Researcher: What surface does this antibody Fv cover on its target, a transport-associated OB type 2 domain-containing protein from a marine sediment metagenome?

Target sequence: MIKGKVAGFKGGCALVDSPIGIIACERKVGTPEGRKVTVCIRPESFEVLEGEEGRNLNTFKGKVESLLFVGESYEGEVSVGEARLIVRFNPAAILKESDEVKLYINPKRCHILLR

Starting Fv: VH: QVQLQESGAELVRPGASVKLSCKASGYNFTQFFTNWVKQRPGQGLEWIGNILPLFDMINYNQKFKDKATLTVDKSSNTAYIQLSSPTSEDSAVYYCTRRTYTLDYWGQGTTLTVSA VL: DIQLTQSPALMSASPGEKVTMTCSASSSIDDVYWYQQKPRSSPKPWIYLTSNLASGVPARFSGSGSGTSYSLTISSMEAEDAATYYCQQYFGAYTTFGGGTKLELK

This is the structural model for those sequences.
């Protein structure tokens, strides 16, 4: 889903350069520094943060570009810089197009695929 | 919305330590490498180093390891470069820039003049 | 240490001319990045991952190359293209710039 390159390793994570900044991914494979990778993140793995919550790893500021009801939830397209992310939102969330959101992704949910 | 605001121009005497700043806004400052780049008048770009605040991870171009000290203040989203014992060779524009996996946003640059 | 050598250091082109400038690496690299800088302005991202145009870059620009040899091409020179172009690479956290190619309007 997100193309990147391994910038280094710290704190048990591979640090991946990407269009949305450094993505910290749980290191589970011997991935060499500088390796081209794809980071795969499921839409439901994004968490919406409010206030000062989530000044931890993998926090990204984005803009809601679209919202679509998909039967059980809303799926939204969120722009972060040049990237467009598919995010699943809680149906009770009060969000509309053009809202700014803060997204968090647990490093354990950031899956590296070697290229 | 993404902005990098650098401190104003500086005129210093040789040997007088100087600290330049770069205030970030519009993004999660700690999640990005902030890079410093030097450009002398009429010359090319030289990478000085970078810092990733999330892990206090600092990297230097070997050429600048004894000249520059990079720090951050996470509470104010501000990156700093301190230049030790400046000489006329340190007279340049200093840019801060954010790395996504290209250097996508650049500050306006800070001109440092070290008087002869 | 990977060194980038840009050629030529200085060139001129008339409107409509094809322009090609090169960036040579001292050892094999994966990709090169290009920046355009006009006088008294910060550099702007221009081409990333060797061949992808940054947002707002005119389609007359292209990038190519692999290994140690990379190029930036303008299919038809326009006055606004007069600028200095820098190539750049990074490996892990470390970054190298080329010396630049200054392109002037003839």
């Amino acid at each position: 889903m997100i193309k990147g390159k391994v910038a280094g390793f710290k704190g048990g994570c591979a640090l991946v350069d990407s269009p949305i900044g450094i993505i910290a991914c749980e290191r589970k494979v011997g991935t060499p520094e500088g390796r081209k990778v794809t980071v795969c993140i499921r839409p439901e793995s994004f968490e919406v943060l409010e206030g000062e919550e989530g000044r931890n790893l993998n926090t990204f500021k984005g803009k809601v570009e679209s919202l679509l009801f998909v039967g059980e939830s809303y799926e939204g397209e969120v722009s972060v810089g040049e990237a467009r992310l598919i995010v699943r939102f809680n149906p009770a969330a009060i969000l509309k197009e053009s809202d700014e959101v803060k997204l968090y992704i647990n490093p354990k949910r950031c899956h590296i695929l070697l290229r | 919305q993404v902005q990098l605001q650098e401190s104003g121009a500086e005129l210093v005497r040789p040997g007088a330590s100087v600290k330049l700043s770069c205030k970030a806004s519009g993004y999660n400052f700690t999640q990005f490498f902030t890079n410093w780049v030097k450009q002398r008048p009429g010359q090319g770009l030289e990478w000085i180093g970078n810092i990733l605040p999330l892990f206090d991870m600092i990297n230097y171009n070997q050429k600048f390891k004894d000249k520059a000290t990079l720090t951050v203040d996470k509470s104010s989203n501000t990156a700093y470069i301190q230049l030790s014992s400046p000489t006329s060779e340190d007279s340049a524009v200093y840019y801060c820039t954010r790395r996504t996996y290209t250097l996508d946003y650049w500050g306006q640059g800070t001109t440092l003049t070290v008087s002869a | 240490d990977i060194q980038l050598t840009q050629s030529p250091a200085l060139m001129s082109a008339s409107p409509g001319e094809k322009v090609t400038m090169t960036c040579s690496a001292s050892s094999s690299i994966d990709d090169v990045y290009w920046y355009q800088q006009k006088p008294r302005s910060s550099p702007k991202p221009w081409i990333y991952l060797t061949s992808n145009l940054a947002s707002g870059v005119p389609a007359r620009f292209s990038g190519s190359g692999s290994g140690t040899s990379y190029s930036l091409t303008i299919s038809s020179m326009e006055a606004e293209d007069a600028a200095t172009y820098y190539c750049q690479q990074y490996f892990g956290a470390y970054t190298t710039f080329g010396g630049g190619t200054k392109l002037e309007l003839k």

Modeller: The heavy chain covers the loop from P19 to G21, the strand residue I22 and a patch around L57. The light chain lies along K5, A7 and K36. H: and L: mark binder residues, numbered sequentially along each chain; unprefixed residues are the target's. All structures and outcomes here are computed, not measured.

Researcher: The starting design is the first reference. Is a candidate with H:F32I, H:F33G and H:T100F predicted to be at least as good?

Modeller: No, it falls far short. In the reference, the CDR-H1 rings H:F32 and H:F33 cover I20, G21 and I22, while H:T100 meets P19. The candidate has no reliable placement, so losing that aromatic cover is only a possible cause.

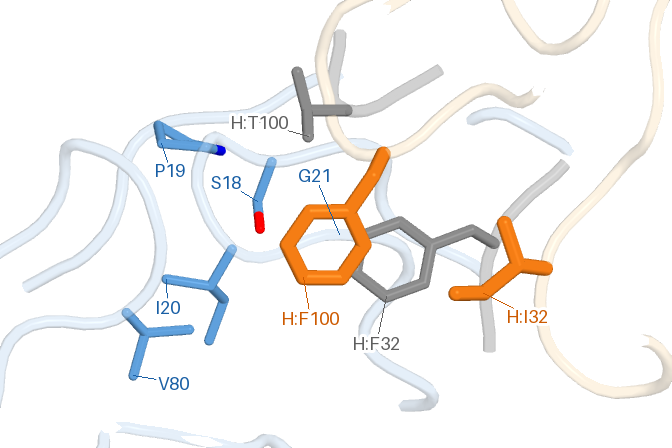
H:T100F and H:F32I near P19, I20 and G21, with old side chains gray, new ones orange and target residues blue. Throughout, dashed lines are the polar contacts of just the one model drawn; only those that persist from model to model count as bonds in the text.

Researcher: Do H:L52M and H:F55W make the modelled binder stickier?

Modeller: No, far less sticky. In CDR-H2, H:L52 rests against I22, and H:F55 against K10, L15 and L57. A longer chain and a bigger ring may fit poorly, but the candidate's position is too uncertain to tell.

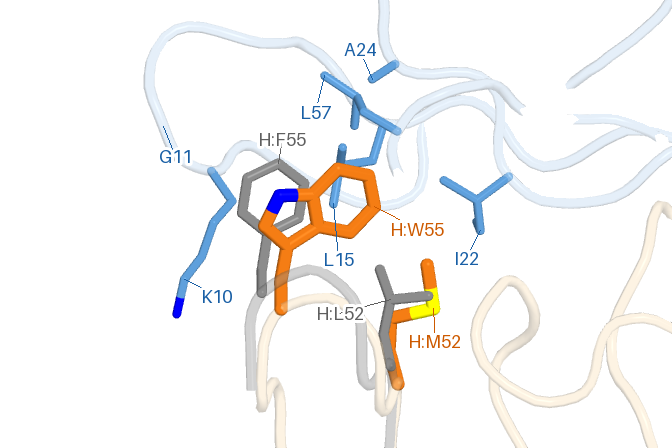
H:F55W and H:L52M near K10, L15, I22 and L57.

Researcher: How do H:N28V, H:F32L and H:Y101W rate?

Modeller: They hurt the prediction badly. Valine cannot make H:N28's hydrogen bond to the T59 backbone, and the rings meeting I20, G21 and P19 are replaced. With no trustworthy structure, the cause stays open.

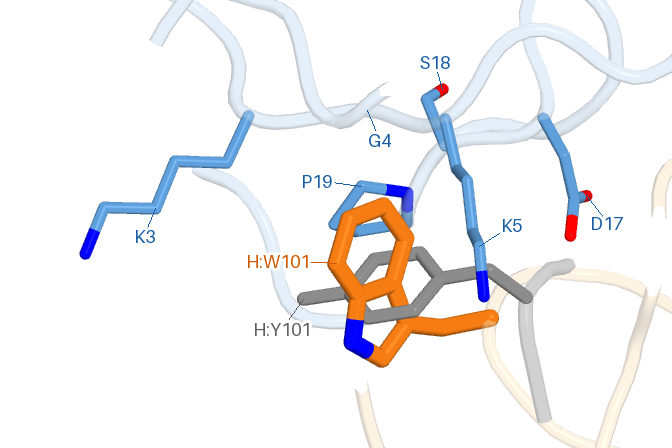
H:Y101W near K3, G4, S18 and P19.

Researcher: Do H:Q31N, H:L103G and L:Y90R give better predicted affinity?

Modeller: Yes, and this becomes the reference. The shorter H:N31 keeps its bonds to I22 but gives up N58, T59 and F60. In CDR-L3, L:R90 trades tyrosine's backbone bond to K5 for a salt bridge with D17. That charge pairing may help, though no change is isolated. Position H:103 has no lasting contact either way.

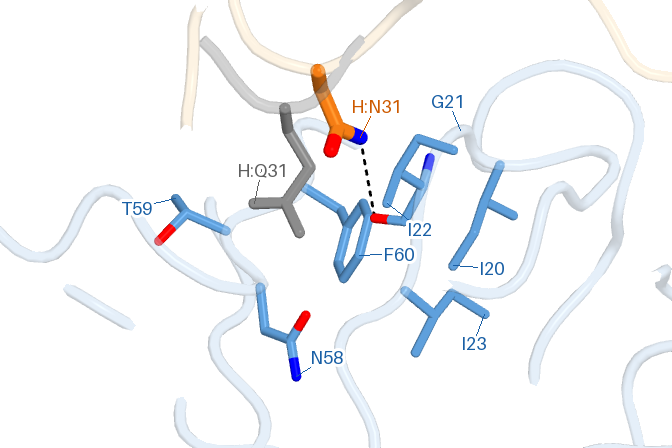
H:Q31N near G21, I22, N58 and T59.

Researcher: Do H:Y101R and L:A93G undermine the reference?

Modeller: Yes, severely, in the prediction. H:Y101, in CDR-H3, lies across K3, G4, S18 and P19, whereas arginine retains only P19. L:G93 preserves the backbone bond to A7, so I suspect the lost ring, whose flat face suits this stretch.

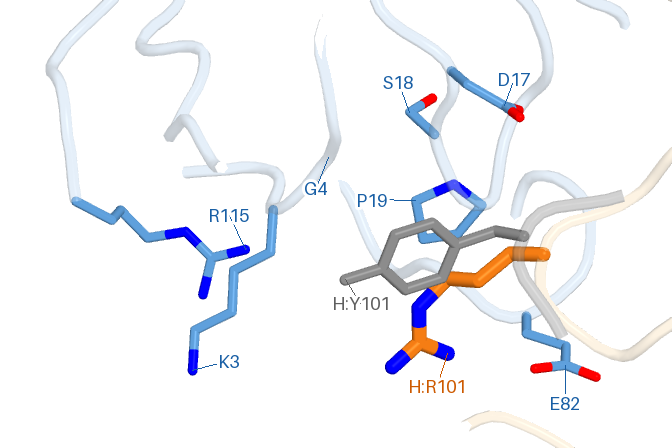
H:Y101R near K3, G4, S18 and P19.

Researcher: Does a candidate with H:F32Q, L:D31Q and L:G92F clear the reference's bar?

Modeller: No, it is predicted to fall short. L:F92 sits against V6 and A7, which glycine only grazed. But H:Q32 loses the ring's contact with G21, and neutral L:Q31 loses the salt bridge to K36. Those losses may outweigh the gain.

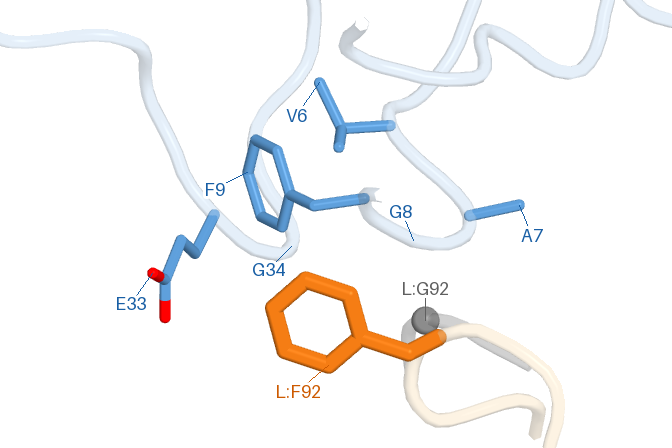
L:G92F near V6, A7, E33 and G34.

Researcher: Do H:L54F and L:F91H make it stickier?

Modeller: No, it is modelled as about equally sticky, so the reference stays. Leucine and phenylalanine at H:54 both meet N56 and L57, and either ring at L:91 only brushes E33 and G34. Both positions seem tolerant.

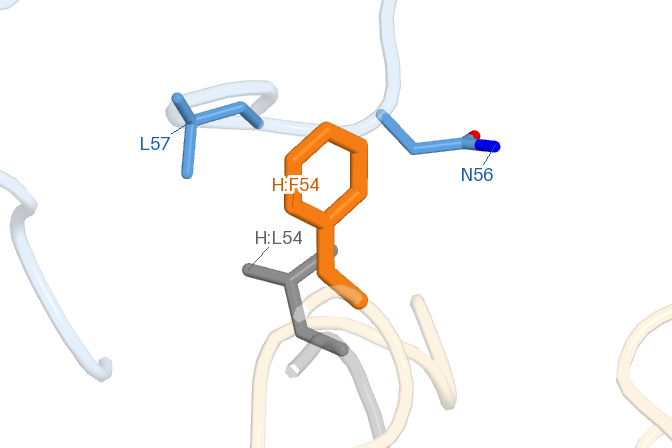
H:L54F beside N56 and L57.

Researcher: Do H:N28T and H:T30I help, hurt or do neither?

Modeller: They are predicted to help, and both carry forward. H:28 merely shifts a faint contact from T59 to K61. H:I30 reaches N56, where threonine had no consistent partner, so its larger nonpolar surface may contribute. H:N31 also gains a bond to the T59 backbone while loosening its hold on G21 and I22.

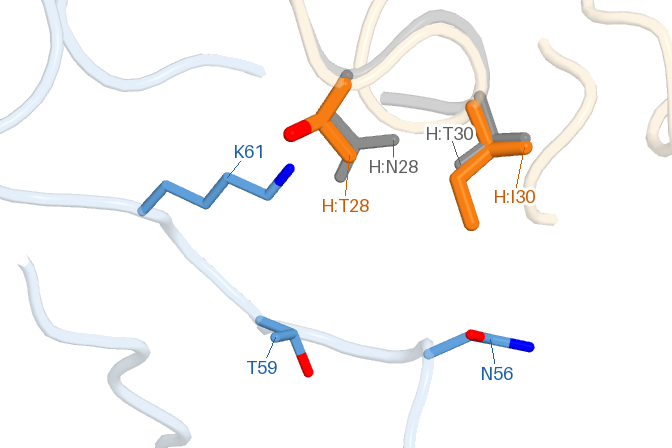
H:N28T and H:T30I near N56, T59 and K61.

Researcher: Do L:D31I and L:F91L improve the expected affinity?

Modeller: No, it is about equal, and neither is kept. In CDR-L1, L:I31 replaces the K36 salt bridge with nonpolar contact, plausibly along the lysine's carbon chain. L:L91 lets go of G34, while H:Y101 gains K5 and D17, perhaps compensating.

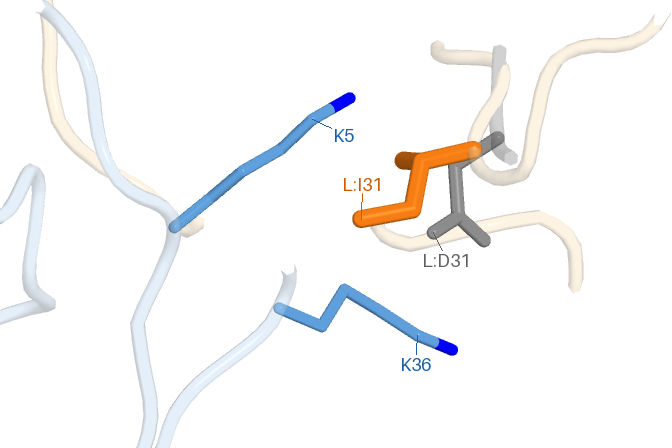
L:D31I near K5 and K36.

Researcher: Do H:N31S, H:F55L and H:R99S undermine what the reference does well?

Modeller: Yes, predicted binding weakens. H:S31 loses the bonds to I22 and T59. H:L55 keeps L15 and L57 and makes a backbone bond to K10, but misses A24. D17 loses its salt bridges to both H:R99 and L:R90. Any of these could matter.

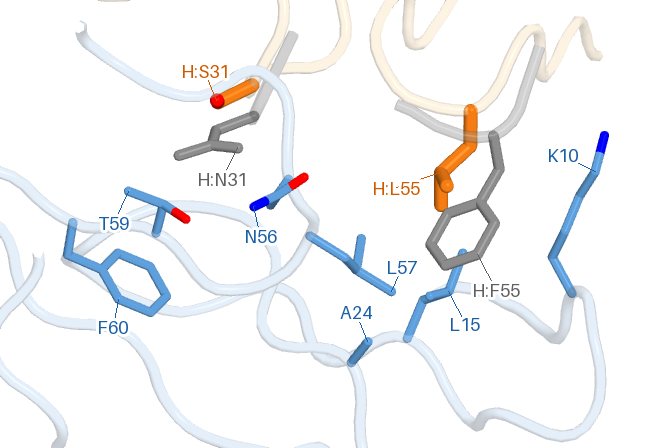
H:F55L and H:N31S near K10, L15, A24, L57 and T59.

Researcher: Is a candidate with H:R99S, H:T100S and L:T95A at least as good?

Modeller: Yes, it surpasses the reference in the prediction and replaces it. The D17 salt bridges vanish again, but H:Y101 now lies against K5 and D17 and bonds to D17 through backbone. H:S100 only skims D17 and S18, and L:95 stays clear of the target. The smaller side chains may let CDR-H3 settle differently. This also points suspicion for the previous loss toward H:N31S or H:F55L.

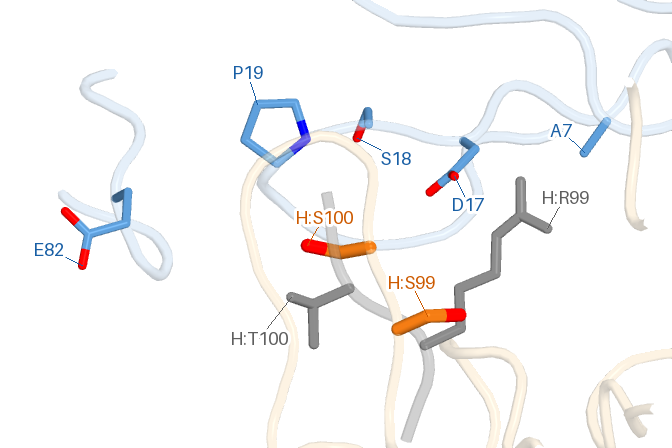
H:T100S and H:R99S near D17, S18 and E82.

Researcher: Do H:S100G and L:R90Y make the binder stickier?

Modeller: No, less sticky, as computed. H:G100 drops serine's light contacts, while L:Y90 keeps the backbone bond to K5. Elsewhere, H:Y101 loses D17, and L:D30 switches its salt bridge from K5 to R35. Those indirect shifts may be the cost.

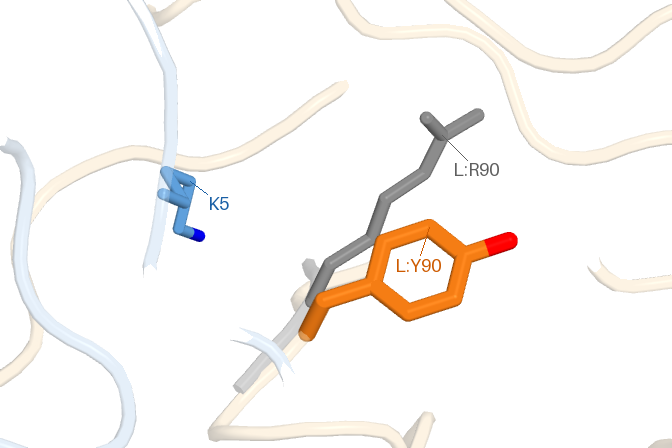
L:R90Y beside K5.

Researcher: How would you rate H:G103L with L:A95G?

Modeller: They hurt predicted binding. Neither position holds the target before or after, so direct contacts don't explain it. H:Y101 loses contact with the D17 surface and its hydrogen bond to R115, and L:D30 again leaves K5, suggesting an effect on loop shape.

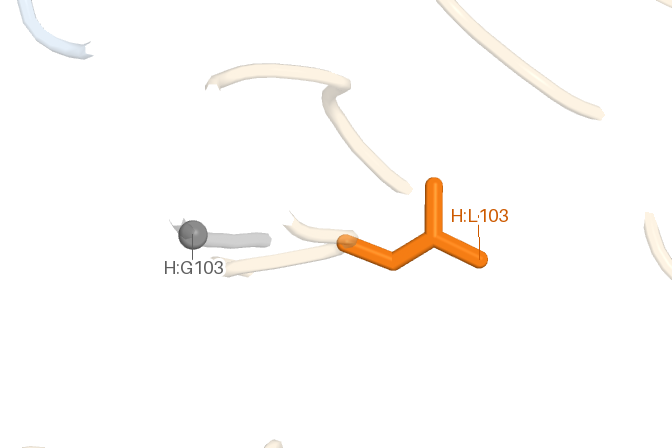
H:G103L, with the old binder laid onto the new pose and no target residue close enough to draw.

Researcher: Do H:T102I, H:G103L and L:R90Y give better affinity?

Modeller: No, far poorer predicted affinity. H:I102 loses threonine's contact with P19, L:Y90 leans on K5 without the backbone bond, and H:L103 still has no partner. The same H:Y101 and L:D30 contacts slip. Both candidates restoring H:L103 fare worse, though always alongside other changes.

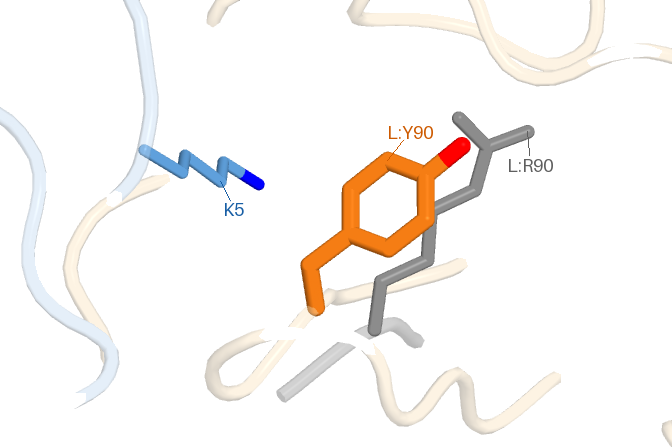
L:R90Y next to K5.

Researcher: Do H:N31R and H:F33T undermine the reference?

Modeller: Yes, the model has them weakening it. H:R31 keeps the I22 and T59 bonds and adds G21, N58 and F60, but H:T33 loses the ring's contact with A7 and I22. Covering that nonpolar patch probably matters more than the added reach.

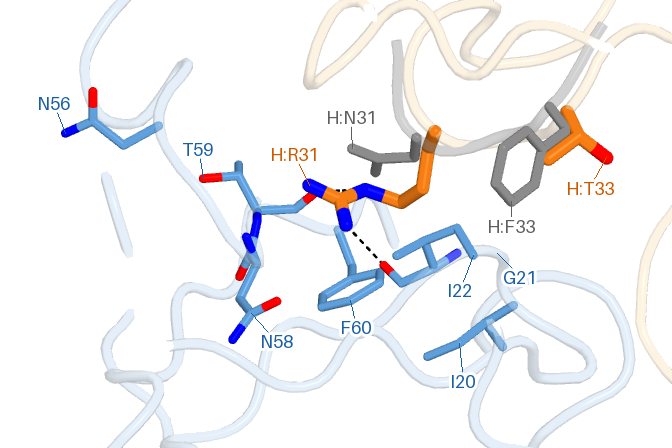
H:N31R and H:F33T near G21, I22, N58 and F60.

Researcher: Which design is best overall, and what does this target want?

Modeller: The current reference, predicted to bind far better than the start, with a confidently modelled interface. It carries H:N28T, H:T30I, H:Q31N, H:R99S, H:T100S, H:L103G, L:Y90R and L:T95A.

Its sequence: VH: QVQLQESGAELVRPGASVKLSCKASGYTFINFFTNWVKQRPGQGLEWIGNILPLFDMINYNQKFKDKATLTVDKSSNTAYIQLSSPTSEDSAVYYCTRSSYTGDYWGQGTTLTVSA VL: DIQLTQSPALMSASPGEKVTMTCSASSSIDDVYWYQQKPRSSPKPWIYLTSNLASGVPARFSGSGSGTSYSLTISSMEAEDAATYYCQQRFGAYATFGGGTKLELK

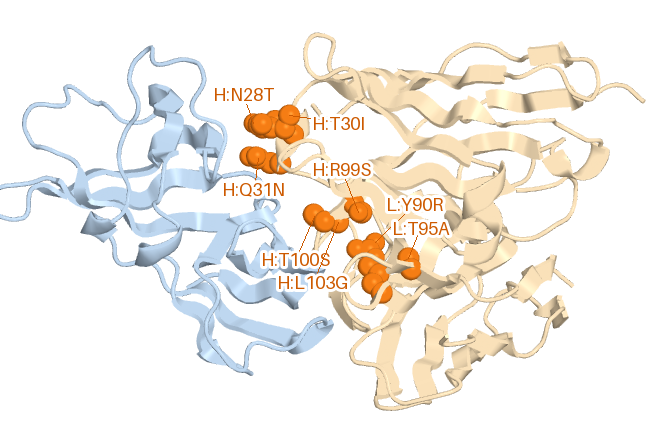
The final complex, with the target pale blue, the binder pale orange and side chains that differ from the start as orange spheres.

Modeller: The predictions favor aromatic cover: H:F32 on I20 and G21, H:F33 on A7 and I22, H:F55 on K10, L15, A24 and L57, and H:Y101 across K3 to K5 and D17 to P19. Nonpolar H:I30, H:L52 and H:L54 fill in at N56, I22 and L57. H:N31, L:R90 and L:A93 supply hydrogen bonds involving backbone, and acidic L:D30 and L:D31 pair with K5 and K36, although the K36 bridge appears replaceable.

They also favor small residues at H:99, H:100 and H:103, with H:T102 against P19; D17 does not seem to need a salt bridge. Avoid replacing those four rings or restoring leucine at H:103: every candidate that does so fares worse, although each carries other changes too.